# An antibody Fv against L-rhamnose mutarotase

The target was L-rhamnose mutarotase from Victivallis: MRNAFLLKLRPGCAEEYRRRHAAIWPDMLRALRNAGVADYTIWLDSRSGTLFAQRIVAAPERLDALRRDPVFQRWQESMAELLEPDPDGCGPSTVPLEELFHLD

The starting heavy (HC) and light (LC) variable domains, each numbered sequentially, were: VH: QVQLVQSGGGLVQPGGSLRVSCAASGFKYRVLRMDWVRQAPGKGFEWVGRSFAFLGEVTTEYAASVRGRFTISRHTSEDLLYLELNTVKTEDTAVYFCARFIFKIPPGSSGHSYIEIWGQGTMVTVSS VL: DIQMTQSPSSVSASVGDRVIITCRASQGVRNFLAWYQQKPGRAPRLLIYDASNLQSGVPSRFSGRGSGTEFTLTINSLQPEDFATYYCQQDYSAPLTFGGGTKVEIK

All structures were predicted, and every verdict on binding was computed from them rather than measured.

## The first two heavy-chain loops

The first mutant, HC R30F in CDR-H1, left predicted affinity about the same. Arginine had only brushed the target, whereas phenylalanine lay against target Ala80, Pro85, Gly91 and Pro92. Nearby HC Leu32 lost Gly91 and Pro92, suggesting that contacts had merely changed hands. The starting design remained the reference.

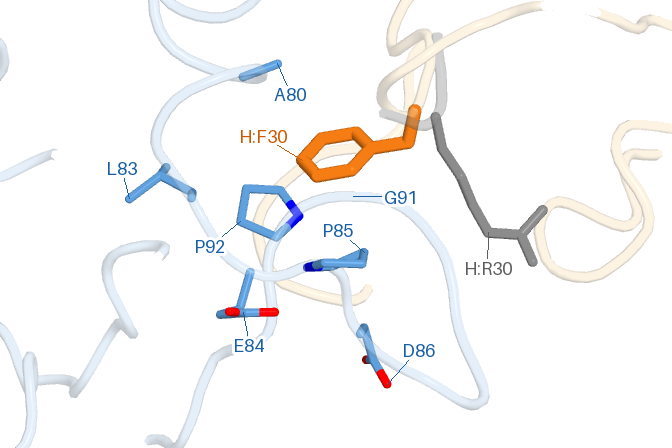
HC R30F, with the old side chain gray, the new one orange, and target residues including Ala80, Pro85 and Pro92 blue. Each close-up shows one of several predicted models, with close polar atoms joined by dashes; the description keeps to bonds found in a majority of the models.

HC L55M in CDR-H2 raised predicted affinity and became the reference. Methionine kept leucine's contact with target Thr94, reached Phe5 and formed a backbone-to-backbone hydrogen bond with Cys90. HC Phe54 also gained target Pro92. A longer, flexible hydrophobic side chain probably fitted this surface better.

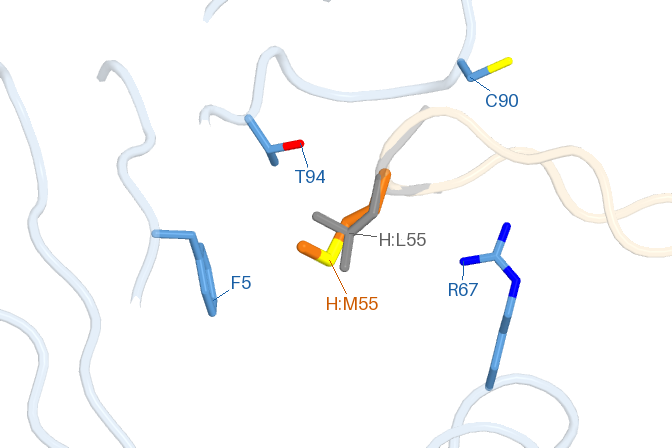
HC L55M with target Phe5, Cys90 and Thr94.

With HC E57Y in the same loop, predicted affinity was far lower. Glutamate had held target Arg67 through a salt bridge and a backbone hydrogen bond, while neutral tyrosine only rested against it. HC Arg33 also lost target Gln73, and gains elsewhere apparently could not compensate.

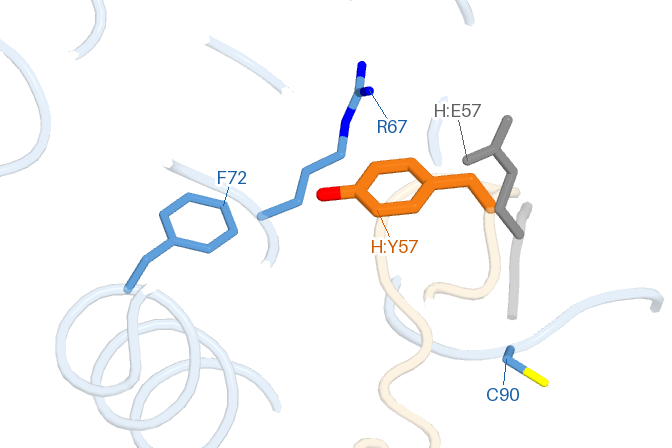
HC E57Y with target Arg67, Phe72 and Cys90.

Back in CDR-H1, HC R30N gave higher predicted affinity and joined L55M in the reference. Asparagine settled against Gly89 in a target loop that arginine had only skimmed, and HC Phe52 gained a backbone hydrogen bond to target Arg67. A compact residue may suit this spot better than arginine or phenylalanine.

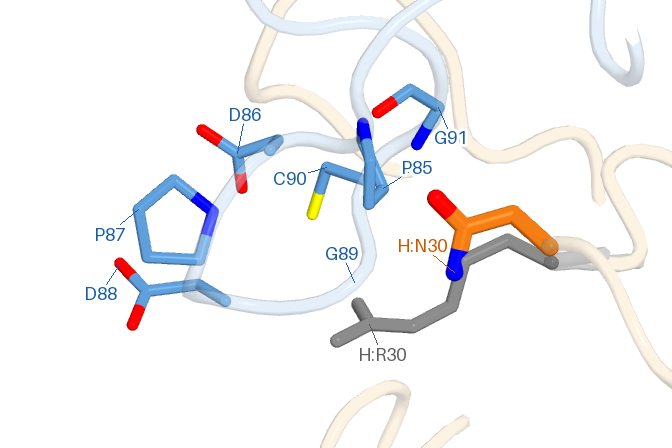
HC R30N beside the target loop from Pro85 to Gly91.

The CDR-H2 mutation HC F54E lowered predicted affinity. Glutamate added a salt bridge to target Arg67 and a hydrogen bond to Gln76, but gave up the ring's contact with Pro92. Shedding water from a charge beside target Phe72 may have cost more than the new bonds returned.

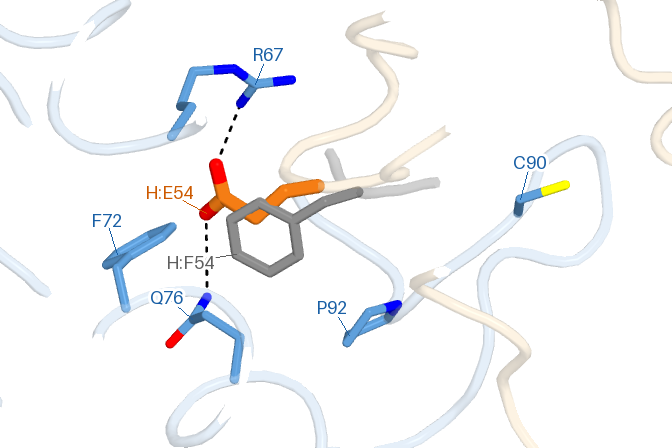
HC F54E with target Arg67, Phe72, Gln76 and Pro92.

## CDR-H3, CDR-H2 and the light chain

Pairing HC S110F in CDR-H3 with LC D91T in CDR-L3 made predicted affinity far lower. Both original residues had been marginal contacts. Phenylalanine reached target Trp25 and threonine found no steady partner, while the pose shifted and CDR-H1 lost contacts with target Gln73, Glu81 and Gly89. Neither mutation could be blamed alone.

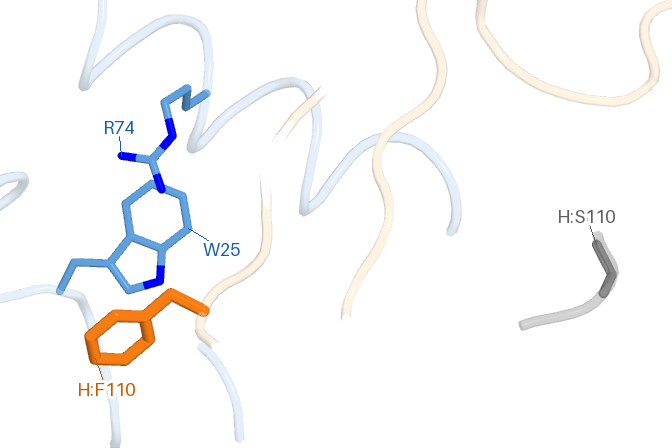
HC S110F with target Trp25 and Arg74, the old binder overlaid on the new pose.

For HC A53M in CDR-H2, predicted affinity fell sharply. Both residues touched target Cys90, but CDR-H1 lost contacts with target Arg10, Gln73 and Gly89. The extra bulk may have nudged the neighboring loop out of place.

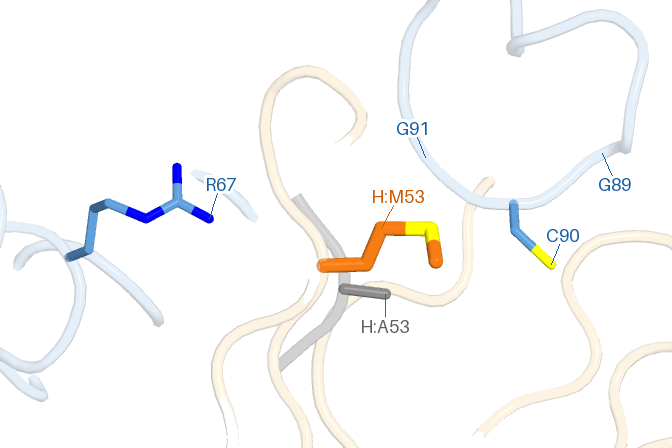
HC A53M with target Arg67, Gly89 and Cys90.

A mutant combining HC E57S in CDR-H2 and HC Y114T in CDR-H3 had lower predicted affinity. Serine kept the backbone hydrogen bond to target Arg67 and added one from its side chain. Threonine lost tyrosine's hydrogen bonds to target Arg20, Ser78 and Glu81, a plausible cause, although it was not tested separately.

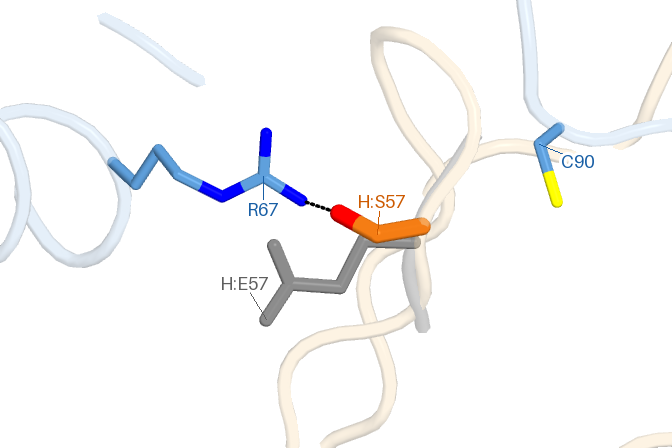
HC E57S with target Arg67 and Cys90.

LC R30D in CDR-L1 reduced predicted affinity. Arginine had formed a salt bridge with target Asp27, despite lying near the target's own Arg30. Aspartate made no lasting contact, so the bridge seemed to matter more than relief from that repulsion.

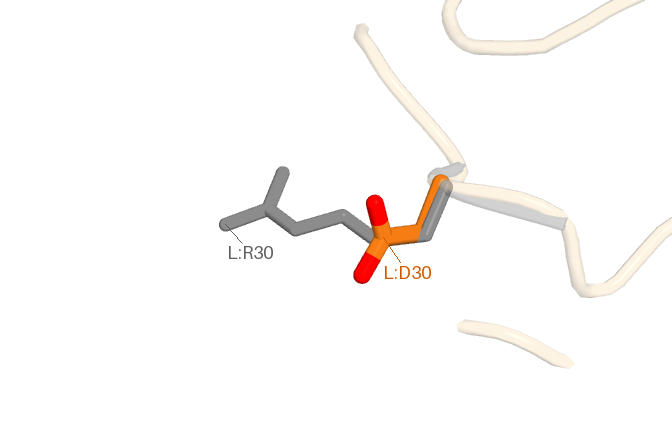
LC R30D, the old binder overlaid on the new pose, with no target residue near enough to draw.

When HC F54Y in CDR-H2 accompanied HC S113A in CDR-H3, predicted affinity was lower. Tyrosine stayed against target Phe72 and Gln76 but, like glutamate earlier, lost Pro92. Alanine gave up only a faint contact with target Glu81. This hinted that HC position 54 disfavored polar groups, though the pairing left doubt.

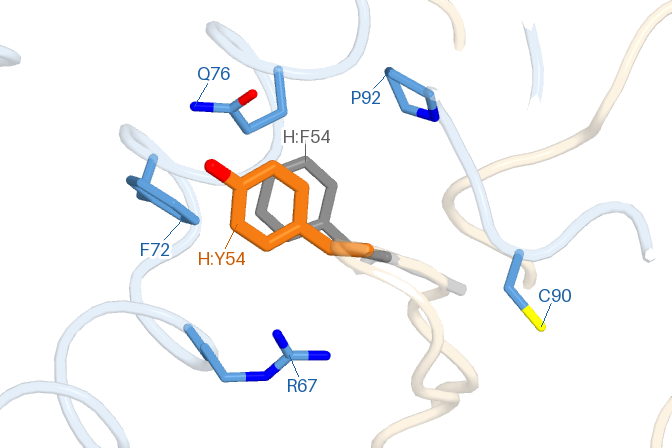
HC F54Y with target Arg67, Phe72, Gln76 and Pro92.

With LC R30Y, predicted affinity was much lower. Tyrosine merely grazed target Asp27, and HC Gly56 lost its backbone bond to target Cys90. Both replacements at this position removed the salt bridge, supporting a role for the positive charge.

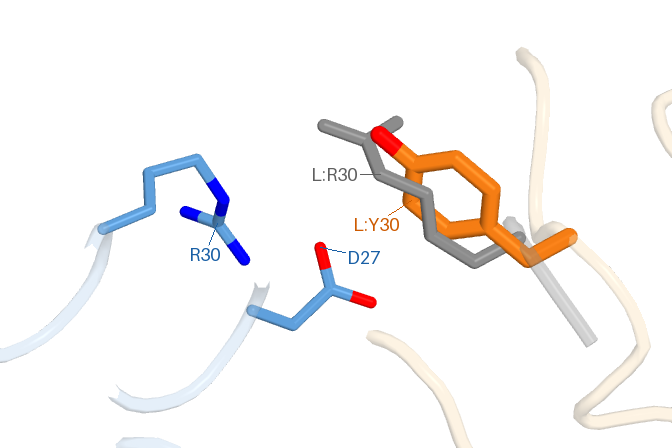
LC R30Y with target Asp27 and Arg30.

## Along the target's helices

Together, HC R33T in CDR-H1 and LC F32Y in CDR-L1 produced higher predicted affinity, and both entered the reference. Arginine had bonded to target Gln73 but sat near the like-charged Arg74. Threonine removed that pairing of charges and added a side-chain hydrogen bond to target Glu77. Tyrosine kept phenylalanine's contacts with target Asp27 and Val71, hydrogen-bonded to Asp27 and leaned on Arg74. Either mutation, or both, could explain the gain.

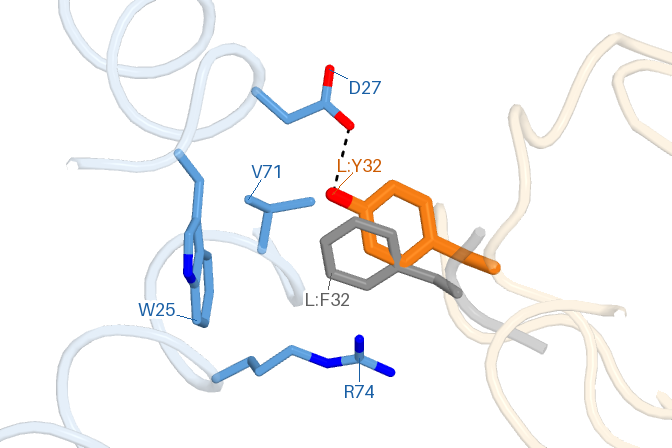
LC F32Y with target Trp25, Asp27, Val71 and Arg74.

HC P107K in CDR-H3 left predicted affinity essentially unchanged and was not kept. Proline had hovered near target Glu16, Arg19 and Arg20. Lysine lay against Glu16 but formed no salt bridge.

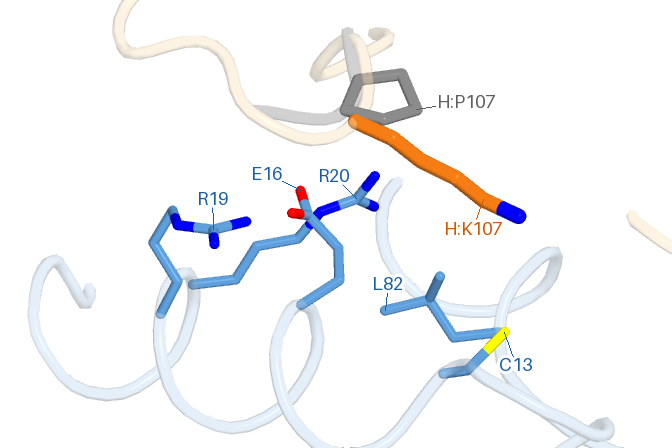
HC P107K with target Glu16, Arg19 and Arg20.

After HC T33K in CDR-H1, predicted affinity was lower. Lysine replaced threonine's side-chain hydrogen bond to target Glu77 with a salt bridge, while HC Thr60 lost its backbone bond to target Arg68. Taken with the earlier arginine, this suggested that a short, neutral residue fitted better than a long, positive one.

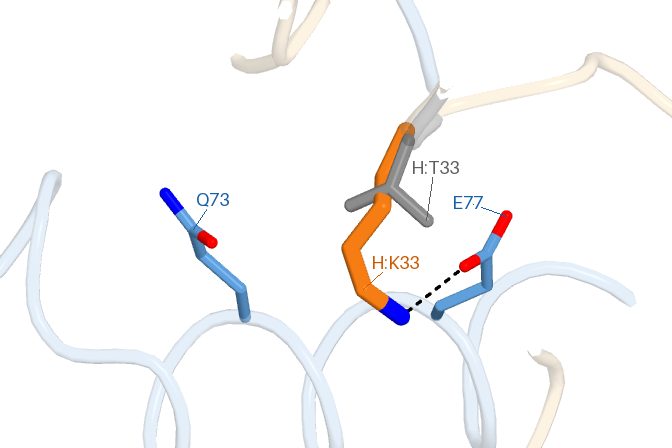
HC T33K with target Gln73 and Glu77.

The HC P107E mutant roughly matched the reference in predicted affinity and was set aside. Glutamate, like lysine, turned proline's glancing approach to target Glu16 into a closer contact. Similar results from opposite charges implied that this side chain contributed little.

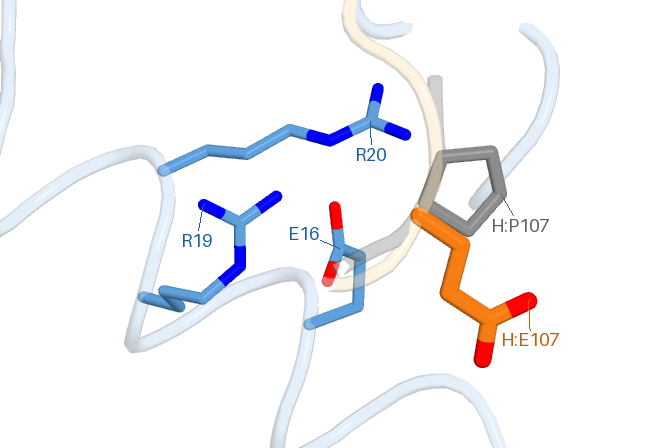
HC P107E with target Glu16, Arg19 and Arg20.

Combining HC R100P in CDR-H3 with LC Y92S in CDR-L3 lowered predicted affinity. Proline gave up arginine's salt bridge to target Glu77, and serine exchanged tyrosine's packing against target Val71 for a slight touch on Pro70. Either loss could have mattered.

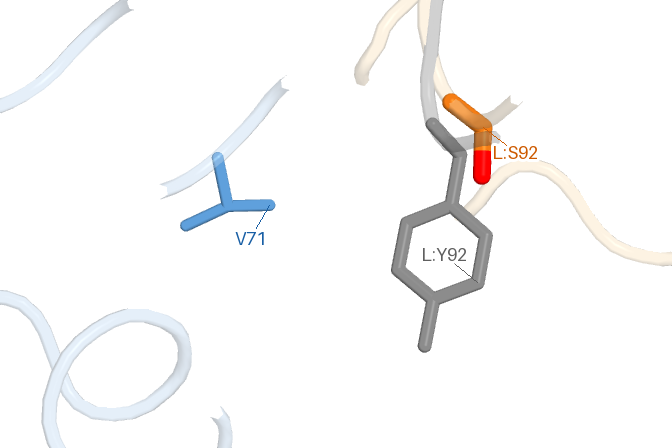
LC Y92S with target Val71.

HC V31A in CDR-H1 led to lower predicted affinity. Valine had scarcely reached target Glu77 and alanine had no stable partner, so direct contacts explained little. Neighboring HC Asn30 lost target Pro85 and Gly91, hinting that valine supported the loop's shape.

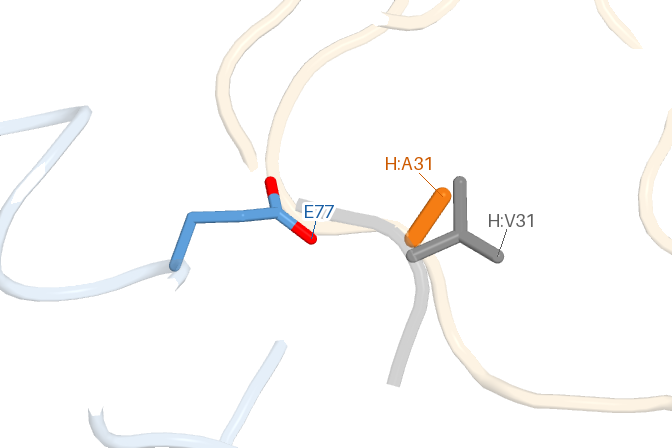
HC V31A with target Glu77.

With HC Y114W in CDR-H3 and LC D91E in CDR-L3, predicted affinity held about level, and the reference stood. Glutamate preserved aspartate's salt bridge to target Arg74. Tryptophan pressed against that arginine, which tyrosine had only brushed in this reference, but HC Phe103 lost its contact there, perhaps cancelling the gain.

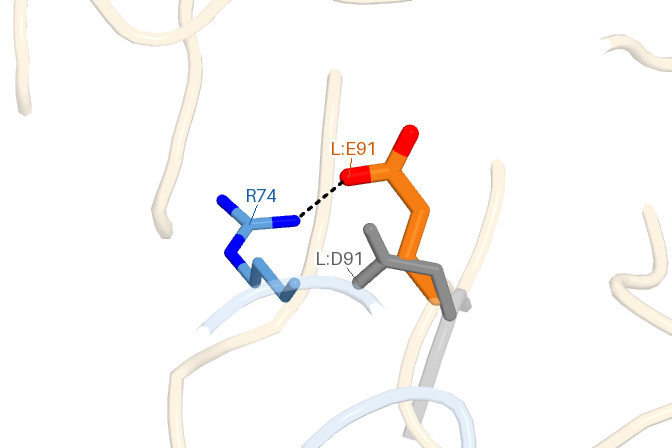
LC D91E with target Arg74.

## The whole interface

The best design carried HC R30N, R33T and L55M with LC F32Y. Its interface was confidently modelled, and its predicted affinity was far higher than at the start.

Its sequence was: VH: QVQLVQSGGGLVQPGGSLRVSCAASGFKYNVLTMDWVRQAPGKGFEWVGRSFAFMGEVTTEYAASVRGRFTISRHTSEDLLYLELNTVKTEDTAVYFCARFIFKIPPGSSGHSYIEIWGQGTMVTVSS VL: DIQMTQSPSSVSASVGDRVIITCRASQGVRNYLAWYQQKPGRAPRLLIYDASNLQSGVPSRFSGRGSGTEFTLTINSLQPEDFATYYCQQDYSAPLTFGGGTKVEIK

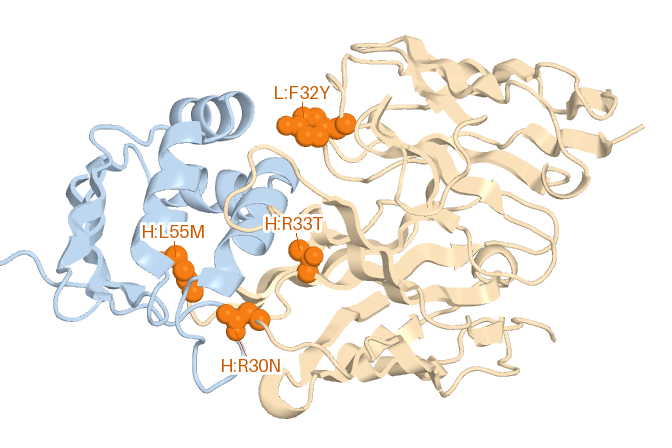
The final complex, with the target pale blue, the binder pale orange and the side chains that differ from the start as orange spheres.

The predictions favored a binder that covered the target's Phe5, Phe72 and Pro92 with hydrophobic side chains: phenylalanine at HC 54 and flexible methionine at HC 55. Beside the target loop around Cys90, they preferred compact residues, asparagine at HC 30 and alanine at HC 53, with valine retained at HC 31.

Along the helices, they favored well-placed polar partners. HC Glu57 met target Arg67, and HC Thr33 and HC Arg100 met target Glu77. LC Asp50 and LC Asp91 paired with target Arg74, while LC Arg30 and LC Tyr32 held target Asp27, and LC Tyr92 covered target Val71. Several of these preferences rested on paired mutations or on contacts alone.

The models argued against bulk at HC 53, polar groups at HC 54, tyrosine at HC 57, a long positive side chain at HC 33 and loss of the positive charge at LC 30. A new salt bridge was not enough to raise predicted affinity when existing contacts were lost along with it.